Designing a nanobody against a Polaribacter plasmid stabilization protein

How can a binder grip a helical surface where greasy side chains sit among carboxylates? On this plasmid stabilization protein from Polaribacter, leucines and an isoleucine lie beside aspartates and glutamates. Covering the nonpolar groups is generally favorable, but burying an acid without a polar partner is costly.

Target sequence: MRIVWNQNALDSLDKNINHLKKNWSTDVLVNFLDIVDEKVELLKTYPEMGIICEFKPIFRQLVITKHITLFYEVETDEIYLHLFWLNFSDSLELQMLLS

Starting nanobody: QVQLQESGGGLVQPGGSLRLSCAASGSISSFYRMGWYRQPPGKQREWVATILREESKLYADSVKGRFAISRDNAKNTVYLQMNDLKPEDTAVYYCNAGLFRPGSWGQGTQVTVSS

The two are predicted to dock like this:
Amino acid sequence: MRIVWNQNALDSLDKNINHLKKNWSTDVLVNFLDIVDEKVELLKTYPEMGIICEFKPIFRQLVITKHITLFYEVETDEIYLHLFWLNFSDSLELQMLLS
Amino acid sequence: QVQLQESGGGLVQPGGSLRLSCAASGSISSFYRMGWYRQPPGKQREWVATILREESKLYADSVKGRFAISRDNAKNTVYLQMNDLKPEDTAVYYCNAGLFRPGSWGQGTQVTVSS
């Protein structure tokens, strides 16, 4: 299966990288990026490994770290990465970004 | 799949400098990240430096201030400038690219720092 990065996924990844750079060590940031690479690659083999997003079931959610969740959707031959979300952020904003 | 080939390793005295190159077989401008890792003798591979697509540069504490990562998108090449080399920097150095298949590693280039 092919991975498609939409613009919101790229922008939200950039925001999470900036947050980690400001608030955490460089080792934490590099480990996060390694986990993103690993889990995105696993989605090609296990596209349904994330749990279904309750408020918008076309999306699935996959924990990247305990602080960051990936929202994505599965099509026939493609997986669309939609949003890297910082957990415990504004839940109303999350629902708006996924609507 | 993008193929990566490292070069520029060698034998150097402590305090010396080397510049490593990582040539890619395809465009590197779409990678979210590219980086350098190293495997010291008898030890596990460890992270050294990363360059992100927006040009942020990250370094391991052990090399910060001595190493500089850069890239040339027109040449599809990532560089690691290594200054003030120490015996502890002796390792096989590997280039890696993210966002394409994570198994995109080069064959490695040996760096030996010895008097």

Residues are numbered sequentially along each chain, without an antibody numbering scheme. All structures and binding changes here are computed, with the changes reflecting how a model rates each variant's interface, and nothing is measured.

At the start, the binder's Y32 in CDR1 lies against target L10, L13, D14 and I17, while its R33 forms salt bridges with target D34 and D37. Framework W47 covers target T26 and V30. Each step mutates the parent sequence, meaning the best design so far.

1. What do E54A + E55G in CDR2 and F100G in CDR3 do? Prediction: They are expected to enhance affinity greatly, and the variant becomes the parent sequence. Binder E54 sits near target D14, a like charge, whereas A54 rests against target L10 and D14. G55 gains a backbone hydrogen bond to D14, and position 100 has no stable contact before or after. The pose shifts, bringing binder Y32 to target W5, L33 and D37. Relief of charge repulsion is a plausible cause, though no mutation is tested alone.

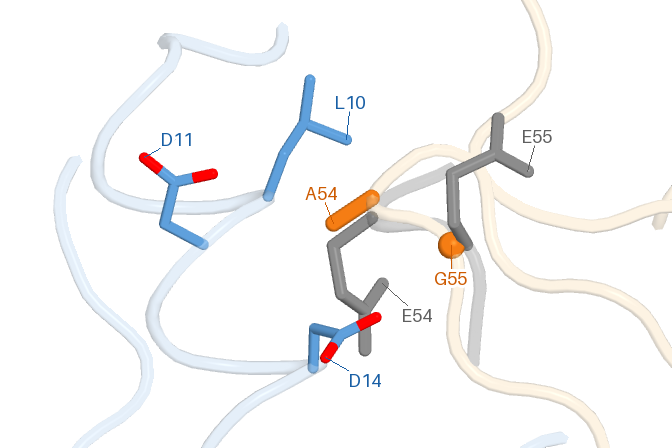
E54A + E55G near target L10, D11 and D14, with the old binder laid onto the new pose, old side chains in gray, new ones in orange and target residues in blue. These views use one predicted model apiece and draw its polar contacts as dashes; some don't hold up in repeat predictions, and the text doesn't count them.

2. How does A54N + S56Y + L99R fare? Prediction: Little change in affinity is expected, so the parent stays. In CDR3, R99 adds a salt bridge to target D34. In CDR2, Y56 leans on target K21 in place of serine's hydrogen bonds to D14 and N18, and N54 gives up alanine's packing. Gains and losses may cancel as the pose shifts.

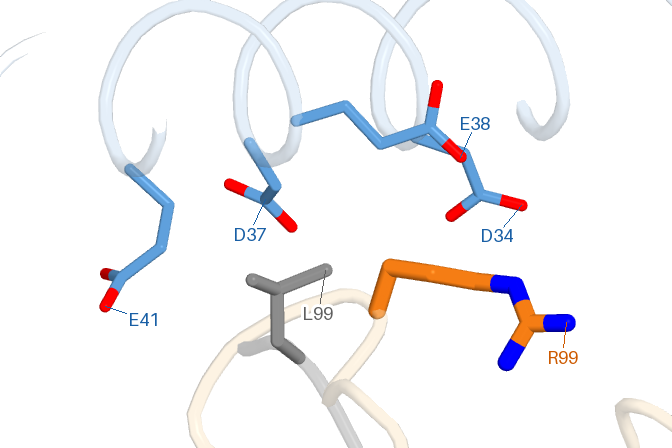
L99R with target D34, D37, E38 and E41.

3. What follows from Y32E + S56L? Prediction: A large drop in affinity is expected. The model cannot place this variant reliably, so its contacts are unknown. The parent's Y32 covers target W5 and L13 and hydrogen bonds to D37 and the L33 backbone. Glutamate would replace that ring with a charge beside an acid, and leucine lacks the hydroxyl of S56.

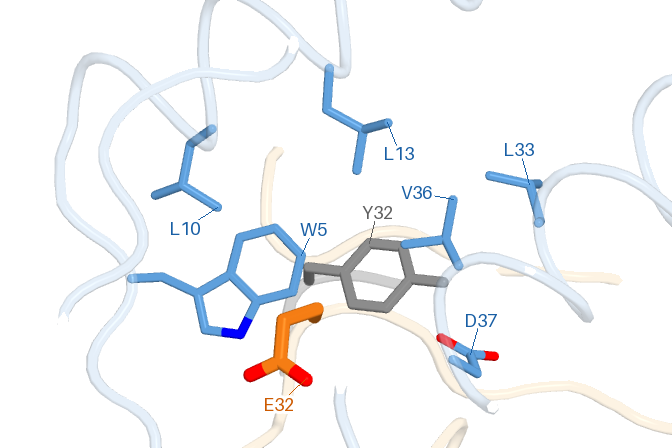
Y32E with target W5, L13, L33 and D37.

4. And G55A + L99V? Prediction: The pair is expected to reduce affinity. A55 loses glycine's backbone hydrogen bond to target D14, perhaps because the loop needs glycine's flexibility. The shorter V99 only grazes target D37, against which leucine rests.

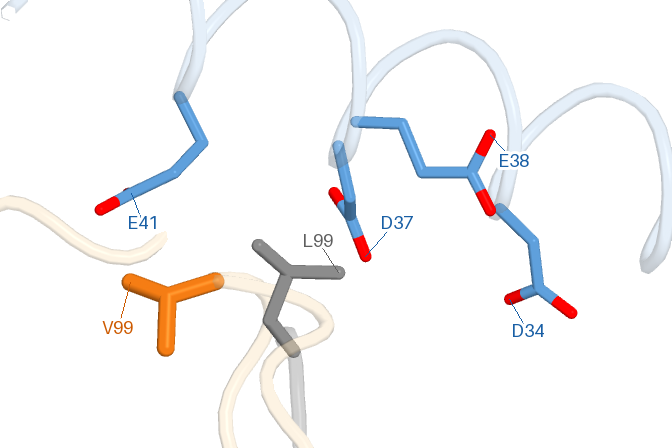
L99V with target D34, D37, E38 and E41.

5. What about Y32D + L52F? Prediction: Affinity is expected to fall sharply, and no dependable pose emerges. Again an acid replaces the binder's tyrosine near target D37. Phenylalanine may also crowd the spot where binder L52 meets target I17 and L33, so the two effects cannot be separated.

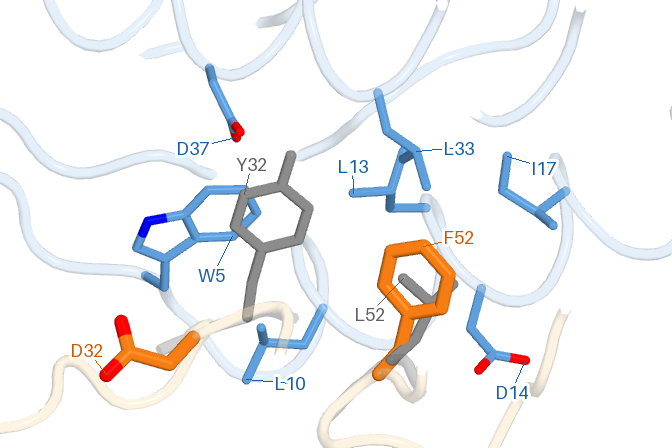
Y32D + L52F laid onto the earlier design's pose, with target W5, L13, I17, L33 and D37.

6. What does A54S + S56T do in CDR2? Prediction: It is expected to reduce affinity. S54 hydrogen bonds to target D14 but leaves L10, and T56 keeps a bond to D14 but loses N18. Binder Y32 also loses its hydrogen bonds, so the new polar contact may not repay the wider disturbance.

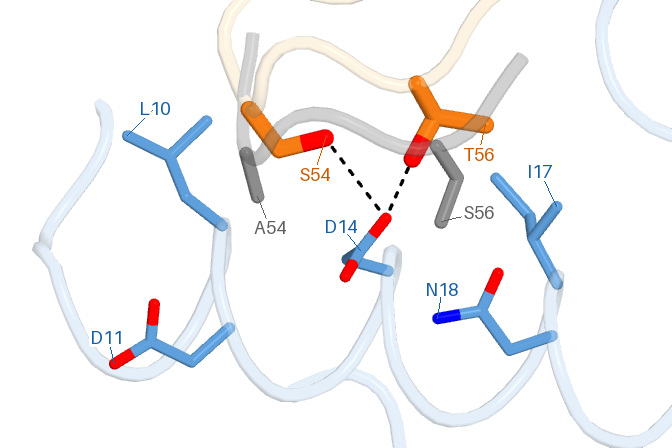
A54S + S56T with target L10, D14 and N18.

7. How does G55A + L99Y compare? Prediction: Lower affinity is expected. Despite its size, Y99 only brushes target D37 and E41, and A55 again lacks the backbone bond to target D14. The mutation shared with step 4, G55A, is a suspect, but both variants also lose leucine's contact.

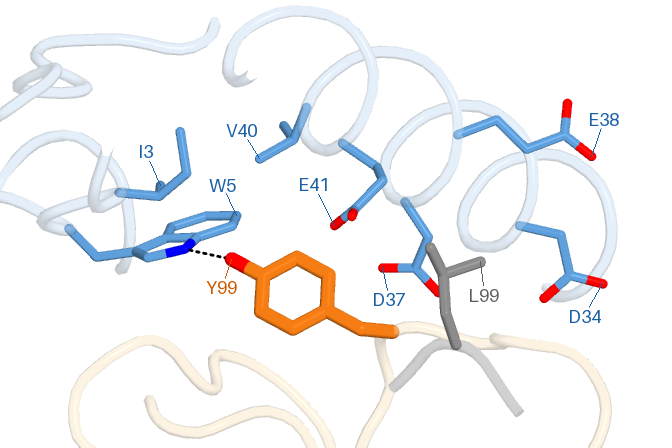
L99Y with target D34, D37, E38 and E41.

8. What comes of S56N + L58Y? Prediction: These CDR2 mutations are expected to reduce affinity. N56 retains a hydrogen bond to target N18 but none to D14, and binder G55 lets go of D14 too. Y58 hydrogen bonds to target K21 but loses leucine's contact with I17. A new salt bridge from binder R101 to target E41 apparently does not compensate.

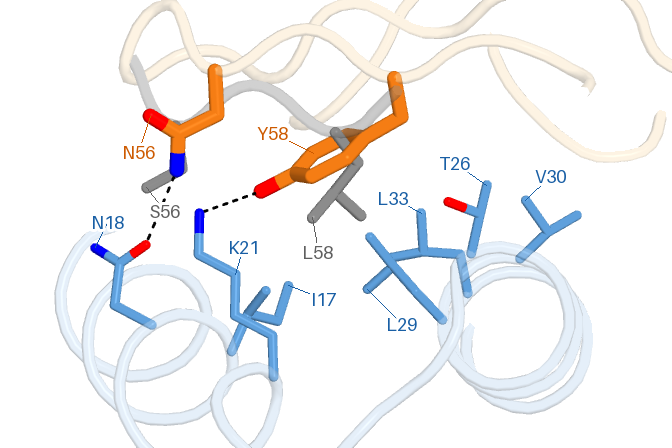
S56N + L58Y with target I17, N18, K21 and L29.

9. What does L99Q + R101L do in CDR3? Prediction: It is expected to enhance affinity, and both mutations enter the parent sequence. Where L99 simply rests against target D37, Q99 lies against D34 and hydrogen bonds to D37 through its backbone. A polar residue may suit this acidic patch better. Position 101 has no lasting contact either way, so contacts do not explain its part.

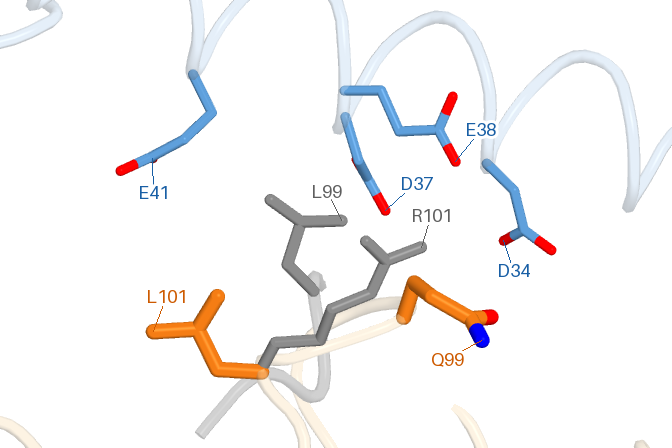
L99Q + R101L with target D34, D37, E38 and E41.

10. And S56T + G98S? Prediction: Affinity is expected to decline. T56 preserves serine's hydrogen bonds and adds packing against target I17 and N18. In CDR3, S98 hydrogen bonds to target D37, which glycine hardly reaches. These apparent gains leave the decline unexplained.

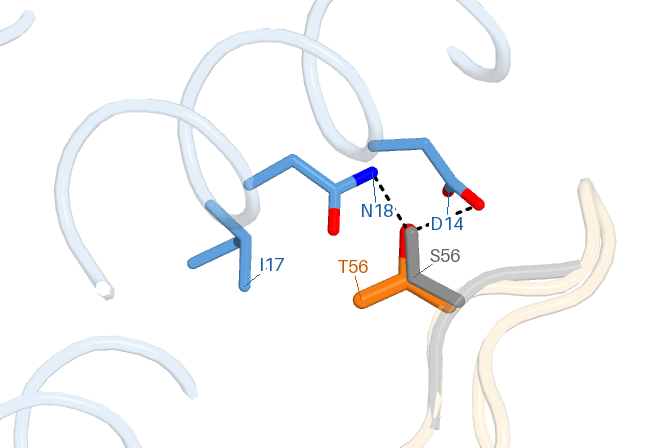
S56T with target D14, I17 and N18.

11. How does R33K + T50N fare? Prediction: It is expected to reduce affinity. Binder K33 keeps the salt bridge to target D37 but loses D34, while position 50 in CDR2 only skims target L33 before and after. Arginine's broad guanidinium group probably spans the acids better than lysine's amine.

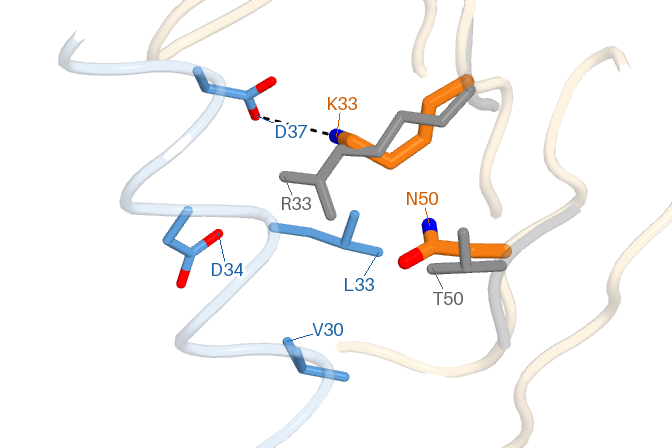
R33K + T50N with target L33, D34 and D37.

12. What follows from R53A + S56T + K57T in CDR2? Prediction: Affinity is expected to stay about level, and the parent is kept. A53 still touches target L10, T56 still bonds to D14, and T57 retains the backbone bond to K21. These contacts seem not to need the long basic side chains.

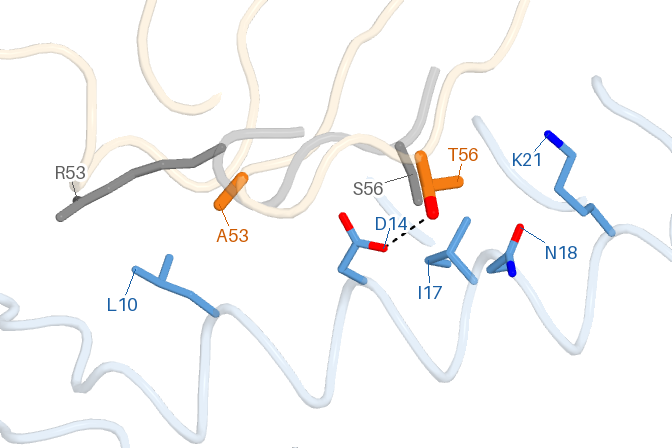
R53A + S56T with target L10, D14, N18 and K21.

13. What about R33H + R53L + L58A? Prediction: Together they are expected to reduce affinity greatly. H33 trades the salt bridges with target D34 and D37 for a hydrogen bond and packing at D37. A58 gives up leucine's contacts with target I17 and K21 and scarcely reaches L29, while L53 stays on target L10. Losing both charge pairing and nonpolar cover is the likely cause.

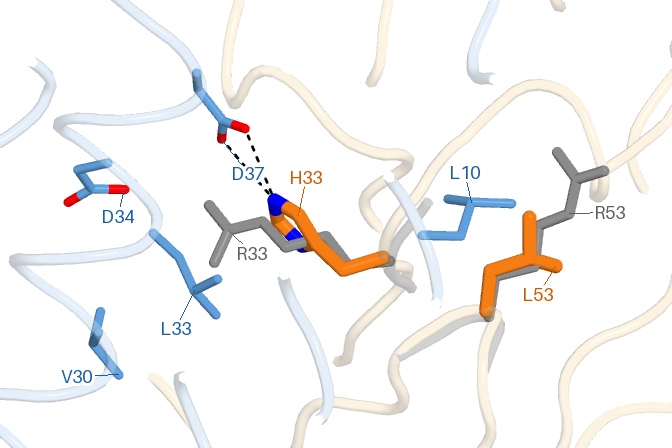
R33H + R53L with target L10, L33, D34 and D37.

14. What does S56R + G98R do? Prediction: A loss of affinity is expected. R56 forms a salt bridge with target D14 but approaches the positive K21, and R98 pairs with target D34 and D37. Meanwhile binder L52 leaves target I17 and L33. The bulky arginines may disrupt more than their charges repay.

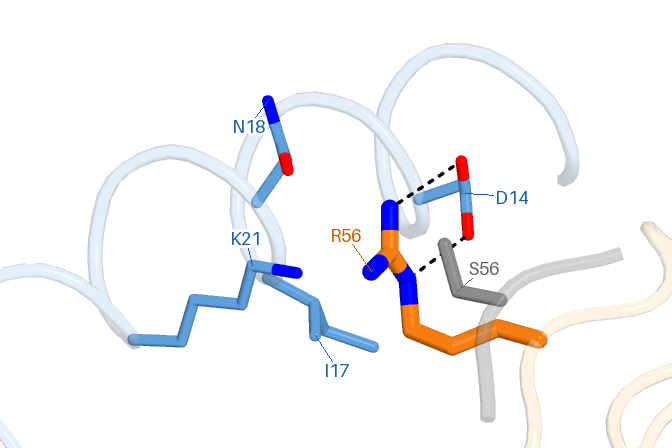
S56R with target D14, I17, N18 and K21.

15. How does A54Q + S56V compare? Prediction: No clear change in affinity is expected, so neither is kept. Q54 rests on target D14 as alanine does, but V56 loses serine's hydrogen bonds. The pose shifts, and binder Y32 picks up contacts with target I17 and L33 as binder L52 loses them, which may offset the cost.

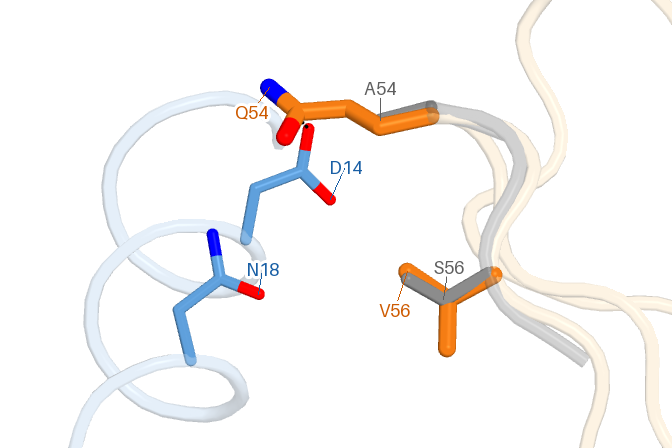
A54Q + S56V near target D14 and N18, with the old binder laid onto the new pose.

16. And R53A + S56T? Prediction: Affinity is expected to hold roughly steady, leaving the parent in place. A53 keeps the contact with target L10, and T56 keeps the bonds to D14 and N18. Comparison with step 12 suggests that K57T makes little difference in this setting.

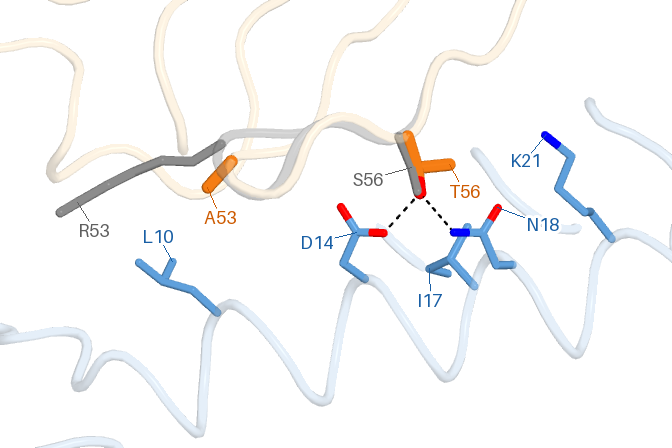
R53A + S56T with target L10, D14 and N18.

17. What comes of R53M + Q99K? Prediction: The pair is expected to enhance affinity and joins the parent sequence. M53 meets target L10 as arginine does, but without a charge. K99 only grazes target D34 and D37, giving up Q99's backbone bond, while binder L101 settles against D37. Lysine may help through general attraction to the acidic patch, though the contacts do not establish this.

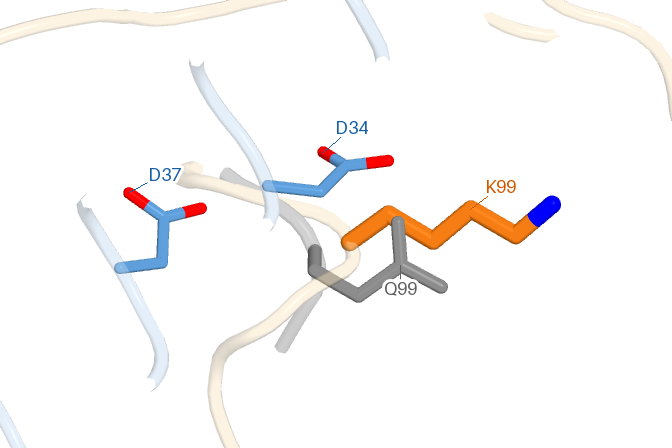
Q99K with target D34 and D37.

18. What does S56T + K99Q do? Prediction: It is expected to reduce affinity. T56 keeps serine's hydrogen bonds to target D14 and N18. Q99 makes only glancing contact with target D37, and binder L101 leaves that residue. Since S56T also appears in neutral variants, losing the lysine may matter more.

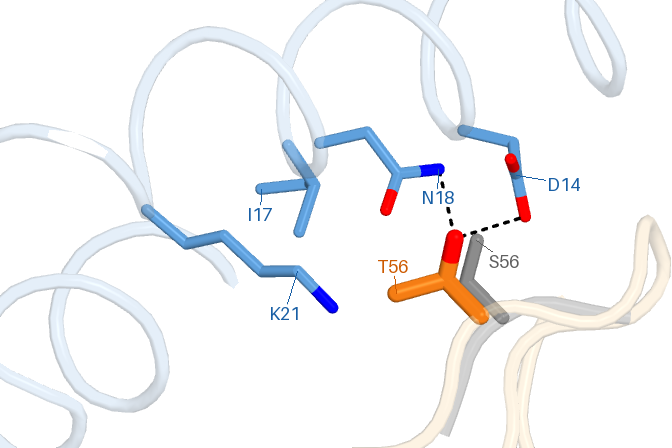
S56T with target D14, I17, N18 and K21.

19. What follows from K57T + K99Q? Prediction: Here too, reduced affinity is expected. T57 and Q99 gain backbone bonds to target K21 and D37 respectively, but binder L101 again leaves D37. The shared K99Q points toward a benefit from lysine, although it is never tested alone.

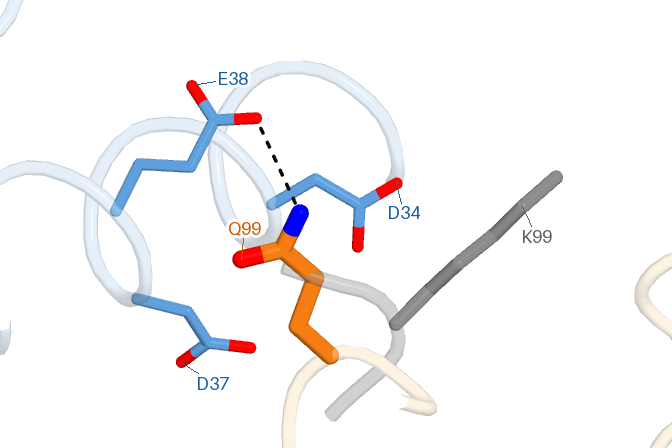
K99Q with target D34, D37 and E38.

The best design comes from step 17 and carries R53M + E54A + E55G + L99K + F100G + R101L. Its interface is modelled with confidence, and its expected affinity is far above that of the starting nanobody.

Final sequence: QVQLQESGGGLVQPGGSLRLSCAASGSISSFYRMGWYRQPPGKQREWVATILMAGSKLYADSVKGRFAISRDNAKNTVYLQMNDLKPEDTAVYYCNAGKGLPGSWGQGTQVTVSS

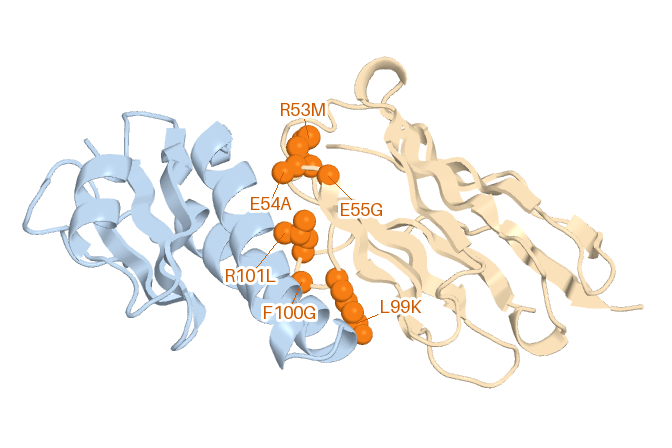
The whole final complex, with the target in pale blue, the binder in pale orange and side chains that differ from the start as orange spheres.

What does this target want from a binder? The predictions favor tyrosine at binder position 32, covering target W5, L13, L33 and V36 while hydrogen bonding to D37, and arginine at 33, spanning target D34 and D37. Binder L52 and L58 supply nonpolar cover around target I17, L29 and L33. W47 covers target T26 and V30 but is never varied.

Near target D14, the predictions favor a compact, uncharged CDR2 with A54, G55 and S56, although some replacements at 54 and 56 are tolerated. Position 53 reaches target L10 with several different side chains. In CDR3, they favor K99 and L101 beside the acidic patch at target D34 and D37.

They disfavor variants that put acids at binder 32 or 54, replace R33 or G55, or shrink L58. Extra hydrogen bonds and salt bridges do not reliably raise predicted affinity, so check what each one displaces. Because the mutations come in groups, these preferences for single positions remain inferences.